# Reshaping a nanobody against a Stenotrophomonas protein

The starting design is a nanobody modelled against the helices and a neighbouring strand of a DUF1870 domain-containing protein from Stenotrophomonas.

Target sequence: MNSKELQAARKLLMLEASEAAEFIGNVSVRSWQYWETGQRTIPADVIDRIGDLLRMRRDMIGAIDSAAPSGQLQLRYFSSLGEFRSAHADGTVLGWRLHQSAVAHFVGGGRAELA

Starting nanobody: QVQLQESGGGLVQAGGSLRLSCAASGNIKKRIIIGWYRQAPGKEREFVAGIINFFMEIYADSVKGRFTISRDNAKNTVYLQMNSLKPEDTAVYYCAVVGNSRSSGGDYYIYWGQGTQVTVSS

Backbone model:
């Protein structure tokens, strides 16, 4: 995974750079930005954590496609962490963004109506 | 192995309500979705509602605003509250678990309950 792929993956996961820096990198946002610009080498554990999130995203999407391969779906979308935590009291930033990212896939495919 | 036991089906007049229950047992930690399908006579089985990873509820458009899926994690039970029932809702309703044994691109498997009949009279 190179610097451009890191940035593309972060955006696909709907993470702000500050959120990725805190919850994936355990670093300042400035350090995260050095990784995305190629000014510093991306740590292997950061690459692994991003890979795990992308895999979880694919699993959610694949399971929904397998369960309901066609037709319109009614999905919840949480615009804020607070809203997500109202439904899931122990919800995390990464969990919330992963949820948003999976829902966005079905919106982009013309298969979702949001509630 | 996953074991699914449905209950709550029956005969109801149009406009009425029913609540289906599905008790799940066995190894359910690898499942991704637990939910409900239905099959009317002469039709293909269709998705109705599901809960993915305990935090995303999914509904087919045909049941929008009328059906509500919920889960009791302590009892490992999923419920389908069906309101404003129509004759078109007449079907055998199946509880199902959709899971993946490994990463994305792996096989998805579906474990089926035996089904419970719902009949909505006009």
């Amino acid at each position: 995974m190179n610097s451009k792929e890191l940035q593309a993956a972060r955006k696909l996961l709907m993470l702000e750079a500050s959120e990725a820096a805190e919850f994936i990198g355990n670093v300042s946002v400035r350090s995260w930005q050095y990784w995305e610009t190629g000014q510093r080498t991306i740590p292997a554990d950061v690459i692994d954590r991003i890979g795990d999130l992308l895999r979880m995203r694919r699993d959610m999407i694949g399971a929904i496609d397998s369960a309901a391969p066609s037709g319109q779906l009614q999905l919840r979308y949480f615009s804020s962490l607070g809203e997500f935590r109202s439904a899931h009291a122990d919800g995390t930033v990464l969990g919330w963004r992963l949820h948003q990212s999976a829902v966005a896939h079905f919106v982009g495919g013309g298969r979702a109506e949001l509630a | 192995q996953v074991q699914l036991q449905e209950s709550g089906g029956g005969l109801v007049q149009a406009g009425g309500s029913l609540r289906l229950s599905c008790a799940a047992s066995g190894n359910i930690k690898k499942r991704i979705i637990i939910g409900w399908y239905r099959q009317a006579p002469g039709k293909e089985r269709e998705f109705v509602a599901g809960i993915i990873n305990f935090f995303m509820e999914i509904y087919a458009d045909s049941v929008k605003g009328r059906f509500t899926i919920s889960r009791d994690n302590a009892k490992n039970t999923v419920y389908l509250q069906m309101n404003s029932l129509k004759p078109e809702d007449t079907a055998v309703y199946y509880c199902a678990v959709v899971g993946n044994s490994r990463s994305s691109g792996g096989d998805y498997y579906i474990y089926w309950g035996q089904g419970t009949q719902v009949t909505v009279s006009s």

The nanobody's second binding loop, CDR2, sets Ile52, Phe55, Met56 and Ile58 against a largely hydrophobic surface that includes target Met60, Ile64, Leu75 and Phe84. CDR1, CDR3 and the framework gather around target Ala63 and Ala67. Numbering runs sequentially along each chain, without an antibody scheme.

All structures and effects here are computed, and none has been confirmed by experiment. Each variant is built on and compared with the best design so far, called the reference.

## 1. What do isoleucine 32 to valine, isoleucine 33 to leucine and tyrosine 108 to phenylalanine do?

Together they are expected to help, and all are carried forward. Binder position 32 lets go of target Ala63, Leu33 adds target Ala67, and Phe108 keeps the tyrosine's contacts. Binder Met56 also reaches more hydrophobic surface, but no single mutation can take the credit.

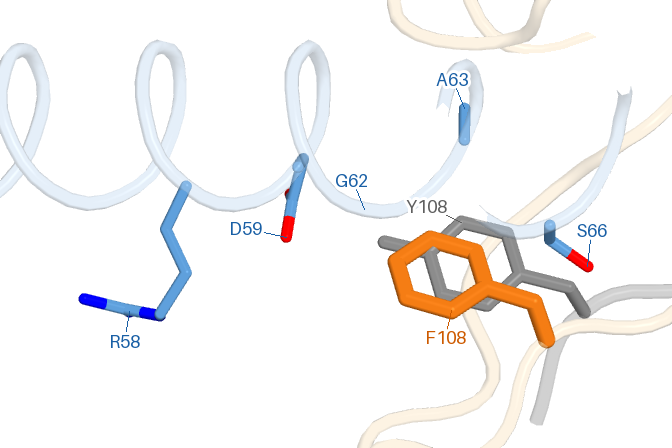
Tyrosine 108 (gray) to phenylalanine (orange), with target Gly62, Ala63 and Ser66 in blue. Here and below, any dashes link polar atoms that lie close in one sampled model; the text goes by what most predictions agree on, which may be fewer bonds.

## 2. How about arginine 102 to serine with phenylalanine 108 to arginine?

Predicted binding is about the same, so the reference stays. Binder position 102 has no stable contact in either form. Arg108 keeps target Ser66 but loses Gly62 and Ala63, perhaps offset by new contacts from binder Arg31 and Val98.

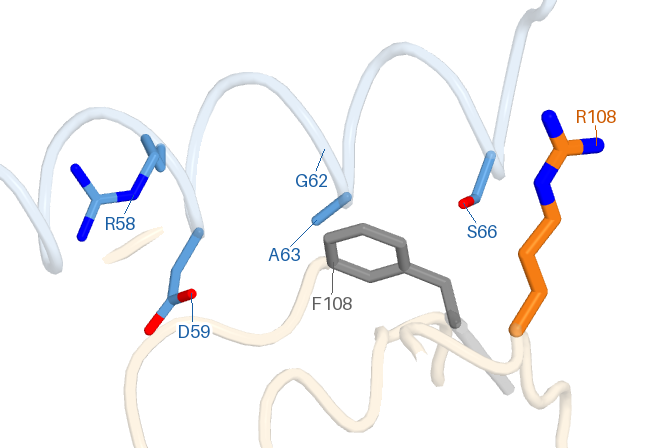
Phenylalanine 108 to arginine, near target Gly62, Ala63 and Ser66.

## 3. What follows from asparagine 53 to leucine and isoleucine 58 to valine?

This variant is predicted to bind more tightly and becomes the reference. Leu53 meets target Met60 as the asparagine did, now with matching nonpolar chemistry, and Val58 retains target Ile64, Leu73 and Leu75. Binder Phe55 loses some contacts, while its neighbour Phe54 settles against target Met56, Met60 and Gly95, a plausible source of the gain.

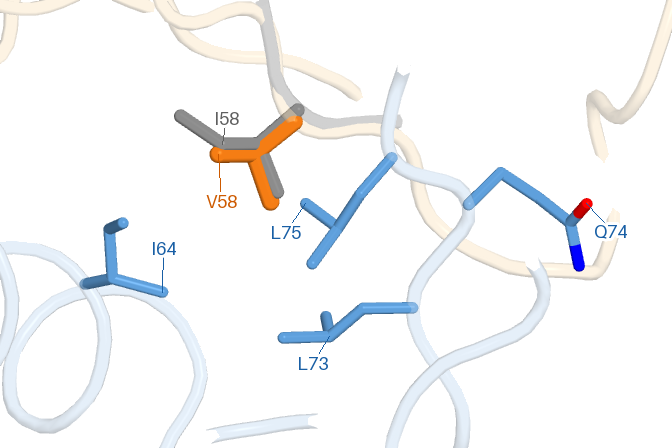
Isoleucine 58 to valine, beside target Ile64, Leu73 and Leu75.

## 4. What about phenylalanine 54 to lysine, valine 58 to lysine and phenylalanine 108 to tryptophan?

The predicted effect is strongly negative, and the mutations are dropped. The nanobody cannot be placed reliably, so its new contacts are unknown. Both lysines replace residues lying on hydrophobic target surface, where burying a charge is probably costly.

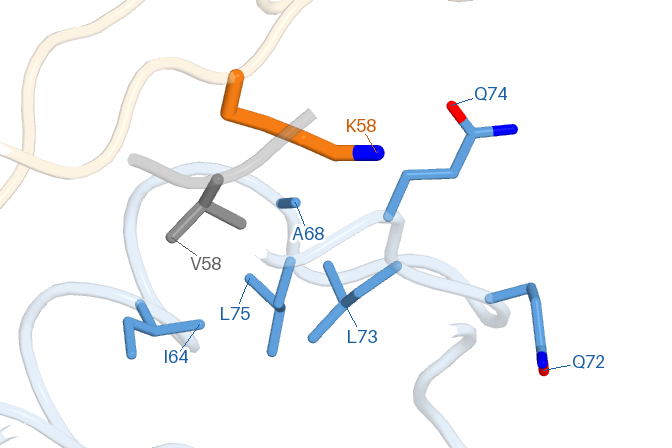
Valine 58 to lysine, with target Ile64, Leu73 and Leu75.

## 5. How do methionine 56 to leucine and valine 58 to methionine fare?

The pair is predicted to weaken binding greatly and is set aside. Binder Leu56 loses target Met60 and Ala102, and binder Met58 loses Leu75. Both remain hydrophobic, which suggests a problem of shape, though either could be responsible.

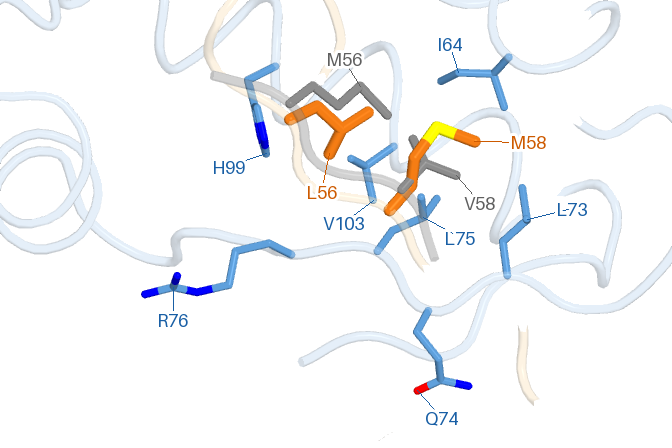
Methionine 56 to leucine and valine 58 to methionine, near target Ile64, Leu75 and Val103.

## 6. What does arginine 31 to tyrosine do?

It leaves predicted binding essentially unchanged and is not kept. The arginine touches target Met56, whereas the tyrosine finds no lasting partner, so that contact seems to contribute little.

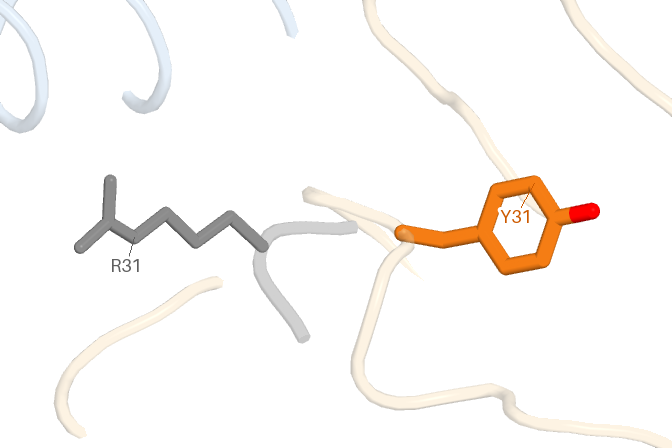
Arginine 31 to tyrosine, with the old binder overlaid on the new pose and no target residue close enough to draw.

## 7. What comes of leucine 53 to valine and glutamate 57 to tyrosine?

The variant is predicted to bind far worse, and the reference stands. Val53 still meets target Met60, and binder position 57 still only grazes the target strand. Binder Leu33, Phe55 and Met56 lose contacts, but those at the mutated sites do not explain the drop.

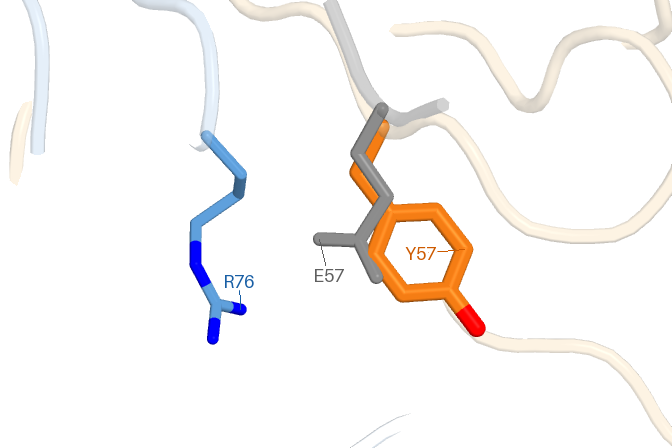
Glutamate 57 to tyrosine, beside target Arg76.

## 8. What happens with leucine 33 to phenylalanine, glutamate 57 to lysine and phenylalanine 108 to leucine?

These are expected to hurt badly, and none is retained. No trustworthy arrangement of the complex emerges. Binder Leu33 fits against target Ala63, Ile64 and Ala67 in the reference, so a ring there might crowd the helix, although the other mutations may also contribute.

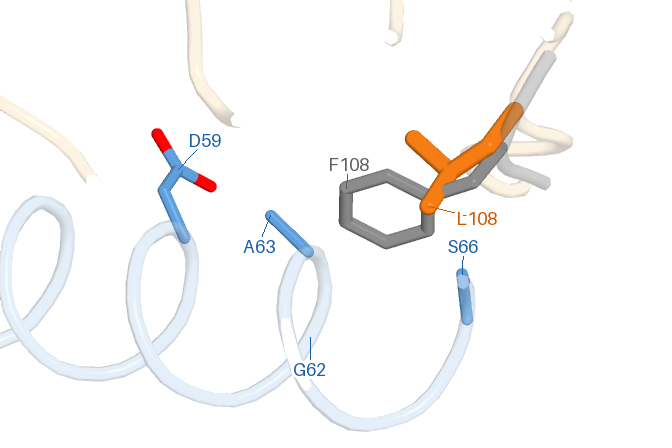
Phenylalanine 108 to leucine, overlaid on the earlier pose near target Gly62, Ala63 and Ser66.

## 9. How do valine 58 to phenylalanine, tyrosine 59 to asparagine and asparagine 100 to arginine combine?

They are predicted to weaken binding and are left behind. Binder Arg100 gains a salt bridge to target Asp59, and binder Asn59 preserves the backbone hydrogen bond to Gln74. However, Phe58 loses target Leu73, and Phe54 leaves target Met56, Met60 and Gly95. The lost packing may outweigh the new charge pair.

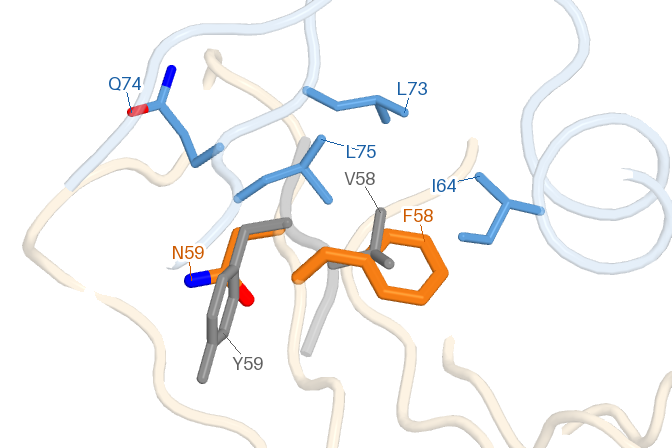
Valine 58 to phenylalanine and tyrosine 59 to asparagine, with target Ile64, Leu73, Gln74 and Leu75.

## 10. What about leucine 33 to asparagine, tyrosine 59 to proline and phenylalanine 108 to tyrosine?

This variant is predicted to bind much more weakly and is discarded. Its placement is uncertain, leaving only chemical inference. Proline lacks the backbone NH that binder position 59 may need to pair with target Gln74, and Asn33 brings a polar group to a nonpolar patch.

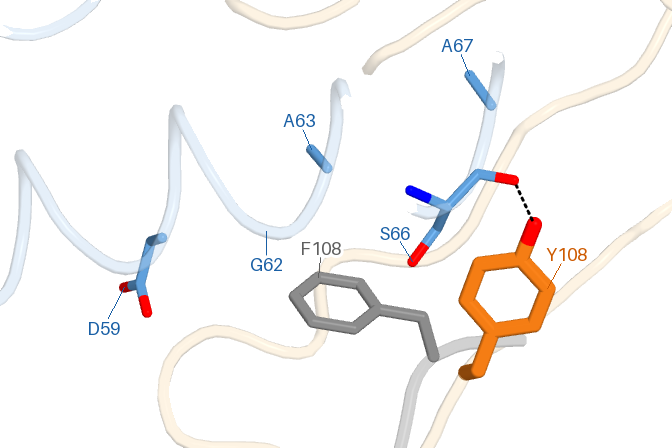
Phenylalanine 108 to tyrosine, with target Gly62, Ala63, Ser66 and Ala67.

## 11. What do arginine 31 to glutamine and phenylalanine 54 to leucine change?

Their predicted effect is sharply negative, so the reference holds. Neither new residue stays in contact with the target. Since variant 6 tolerates losing Arg31, the likelier cause is removal of the binder ring that covers target Met56, Met60, Gly95 and Leu98.

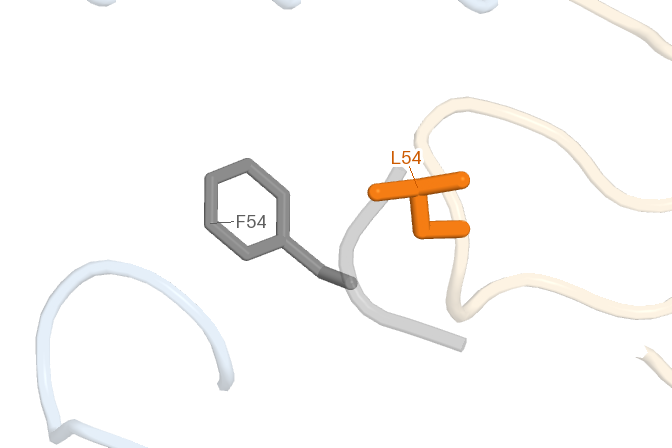
Phenylalanine 54 to leucine, with the old binder overlaid on the new pose and no target residue within drawing range.

## 12. How about arginine 31 to threonine, phenylalanine 55 to methionine and isoleucine 110 to valine?

The set is expected to hurt greatly and is not adopted. Binder Met55 forms backbone hydrogen bonds with target His88 and His99 but gives up the aromatic contact with Phe84. Binder Thr31 and Val110 have no steady partners, and Phe54 again loses much of its packing, which may add to the cost.

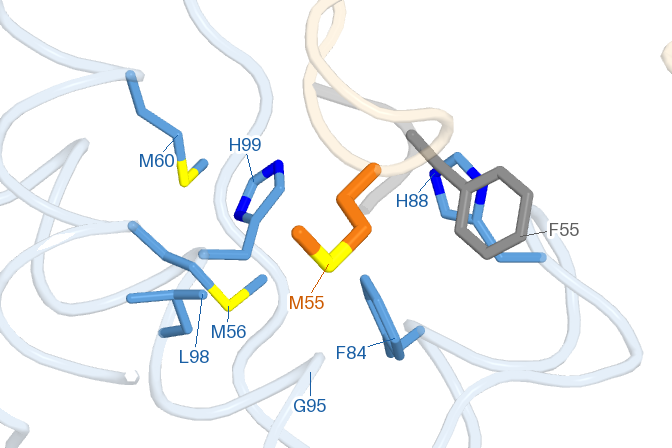
Phenylalanine 55 to methionine, among target Met60, Phe84, His88 and His99.

## 13. What does phenylalanine 55 to tyrosine do?

It is predicted to strengthen binding and joins the reference. The ring keeps its contacts with target Phe84 and His88, and the residue gains a hydrogen bond to target Asp90. The added hydroxyl probably helps by finding a polar partner without sacrificing aromatic packing.

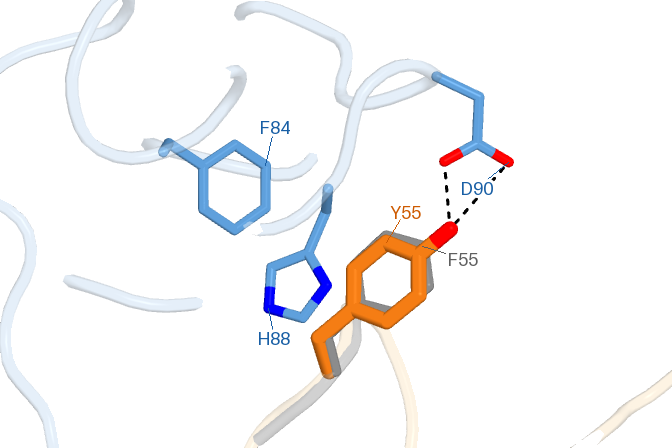
Phenylalanine 55 to tyrosine, beside target Phe84, His88 and Asp90.

## 14. What happens with methionine 56 to leucine and asparagine 100 to proline?

The predicted effect is positive, and both are carried forward. The contacts offer little explanation: binder Leu56 keeps target Met60, Ile64, His99 and Val103 but loses others, and Pro100 trades a hydrogen bond with target Asp59 for a glancing touch. Proline may stiffen CDR3. Leu56 also appears in variant 5, so its effect may depend on the surrounding residues, or the loss there may stem from Met58.

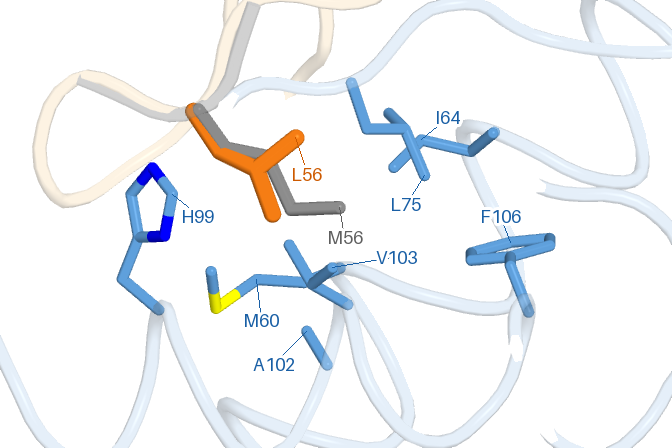
Methionine 56 to leucine, among target Met60, Ile64, His99 and Val103.

## 15. What does phenylalanine 108 to tyrosine do alone?

Little difference in binding is predicted, and Phe108 stays. Either ring lies across target Gly62, Ala63 and Ser66, and this hydroxyl gains no hydrogen bond to the target.

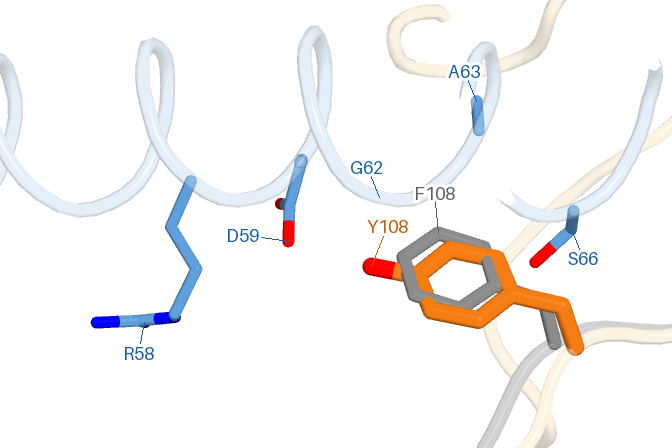
Phenylalanine 108 to tyrosine, over target Gly62, Ala63 and Ser66.

## 16. How do tyrosine 55 to isoleucine and arginine 102 to glutamate fare?

The variant is predicted to bind worse and is dropped. Ile55 still touches target Phe84 and His88 but loses the bond to Asp90, while binder Phe54 slips from target Met56, Met60 and Gly95. Binder position 102 has no stable contact either way, making Ile55 the likelier cause.

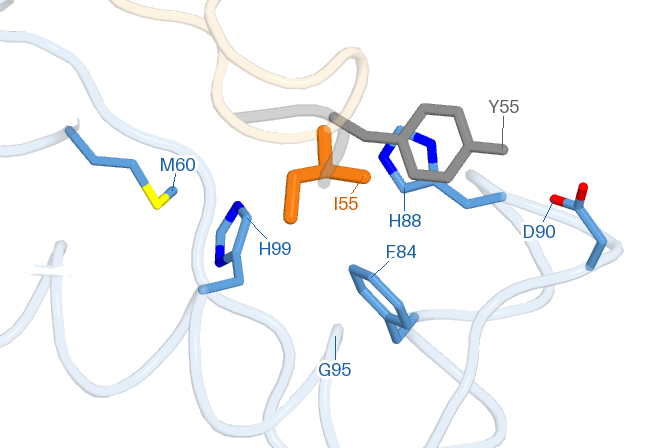
Tyrosine 55 to isoleucine, near target Phe84, His88, Asp90 and His99.

## 17. What follows from leucine 56 to phenylalanine, proline 100 to glutamate and phenylalanine 108 to serine?

They are predicted to weaken binding severely, leaving the reference in place. The modelled complex is too uncertain to supply contacts. Binder Phe56 may be too bulky, Glu100 may repel target Asp59, and Ser108 offers little surface for packing.

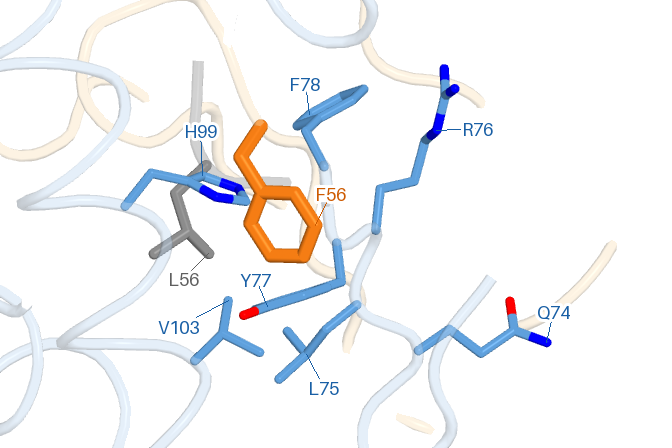
Leucine 56 to phenylalanine, with target Leu75, His99 and Val103.

## 18. What about isoleucine 52 to tyrosine with phenylalanine 108 to tyrosine?

The pair is expected to hurt and is not kept. Tyr108 alone is neutral in variant 15, which points to Tyr52. This larger residue adds target Ala63 to its Met60 contact, while binder Leu33 loses Ala63 and Leu53 loses Met60, suggesting that it displaces its neighbours.

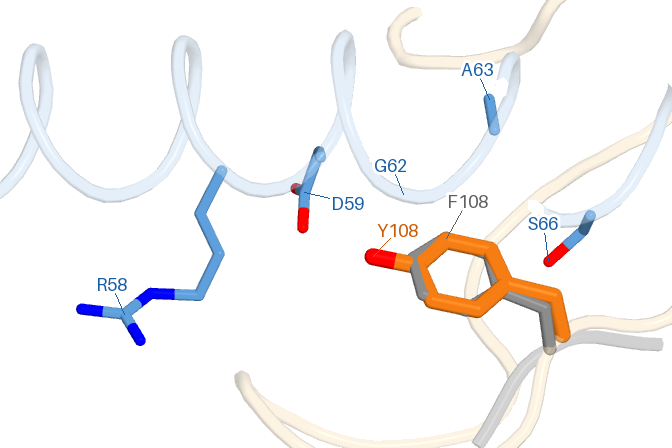
Phenylalanine 108 to tyrosine, alongside target Asp59, Gly62, Ala63 and Ser66.

## The resulting design and what the target wants

Variant 14 is the best overall, with a confidently modelled interface and far better predicted binding than the start. Its mutations leave it with Val32, Leu33, Leu53, Tyr55, Leu56, Val58, Pro100 and Phe108.

Final sequence: QVQLQESGGGLVQAGGSLRLSCAASGNIKKRVLIGWYRQAPGKEREFVAGIILFYLEVYADSVKGRFTISRDNAKNTVYLQMNSLKPEDTAVYYCAVVGPSRSSGGDFYIYWGQGTQVTVSS

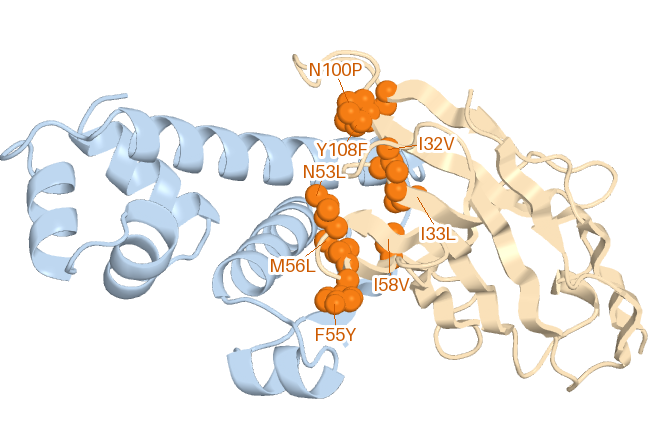
The final complex, with the target pale blue, the binder pale orange and side chains that differ from the start as orange spheres.

The predictions favor a closely fitted, hydrophobic CDR2 with two aromatic anchors. Binder Phe54 covers target Met56, Met60, Gly95 and Leu98, while Tyr55 meets target Phe84 and His88 and hydrogen bonds to Asp90. Around them, moderate aliphatic side chains at binder positions 52, 53, 56 and 58 suit the surface formed by target Met60, Ile64, Leu75 and Val103.

Along the target helix from Gly62 to Ala67, the favored design uses Leu33, Tyr37, Phe47, Val98 and Phe108, with position 108 fairly tolerant. At the target strand, binder Tyr59 pairs its backbone with Gln74, and binder Lys64 forms a salt bridge to nearby Glu113.

The predictions discourage replacing or dislodging binder Phe54, adding bulk at 33, 52 or 58, putting polar or charged groups on the hydrophobic patches, and placing proline at 59. These cautions come from combined mutations, so each is an inference. The clearest single predicted gain comes from keeping a well-seated ring and adding a hydrogen bond at its edge.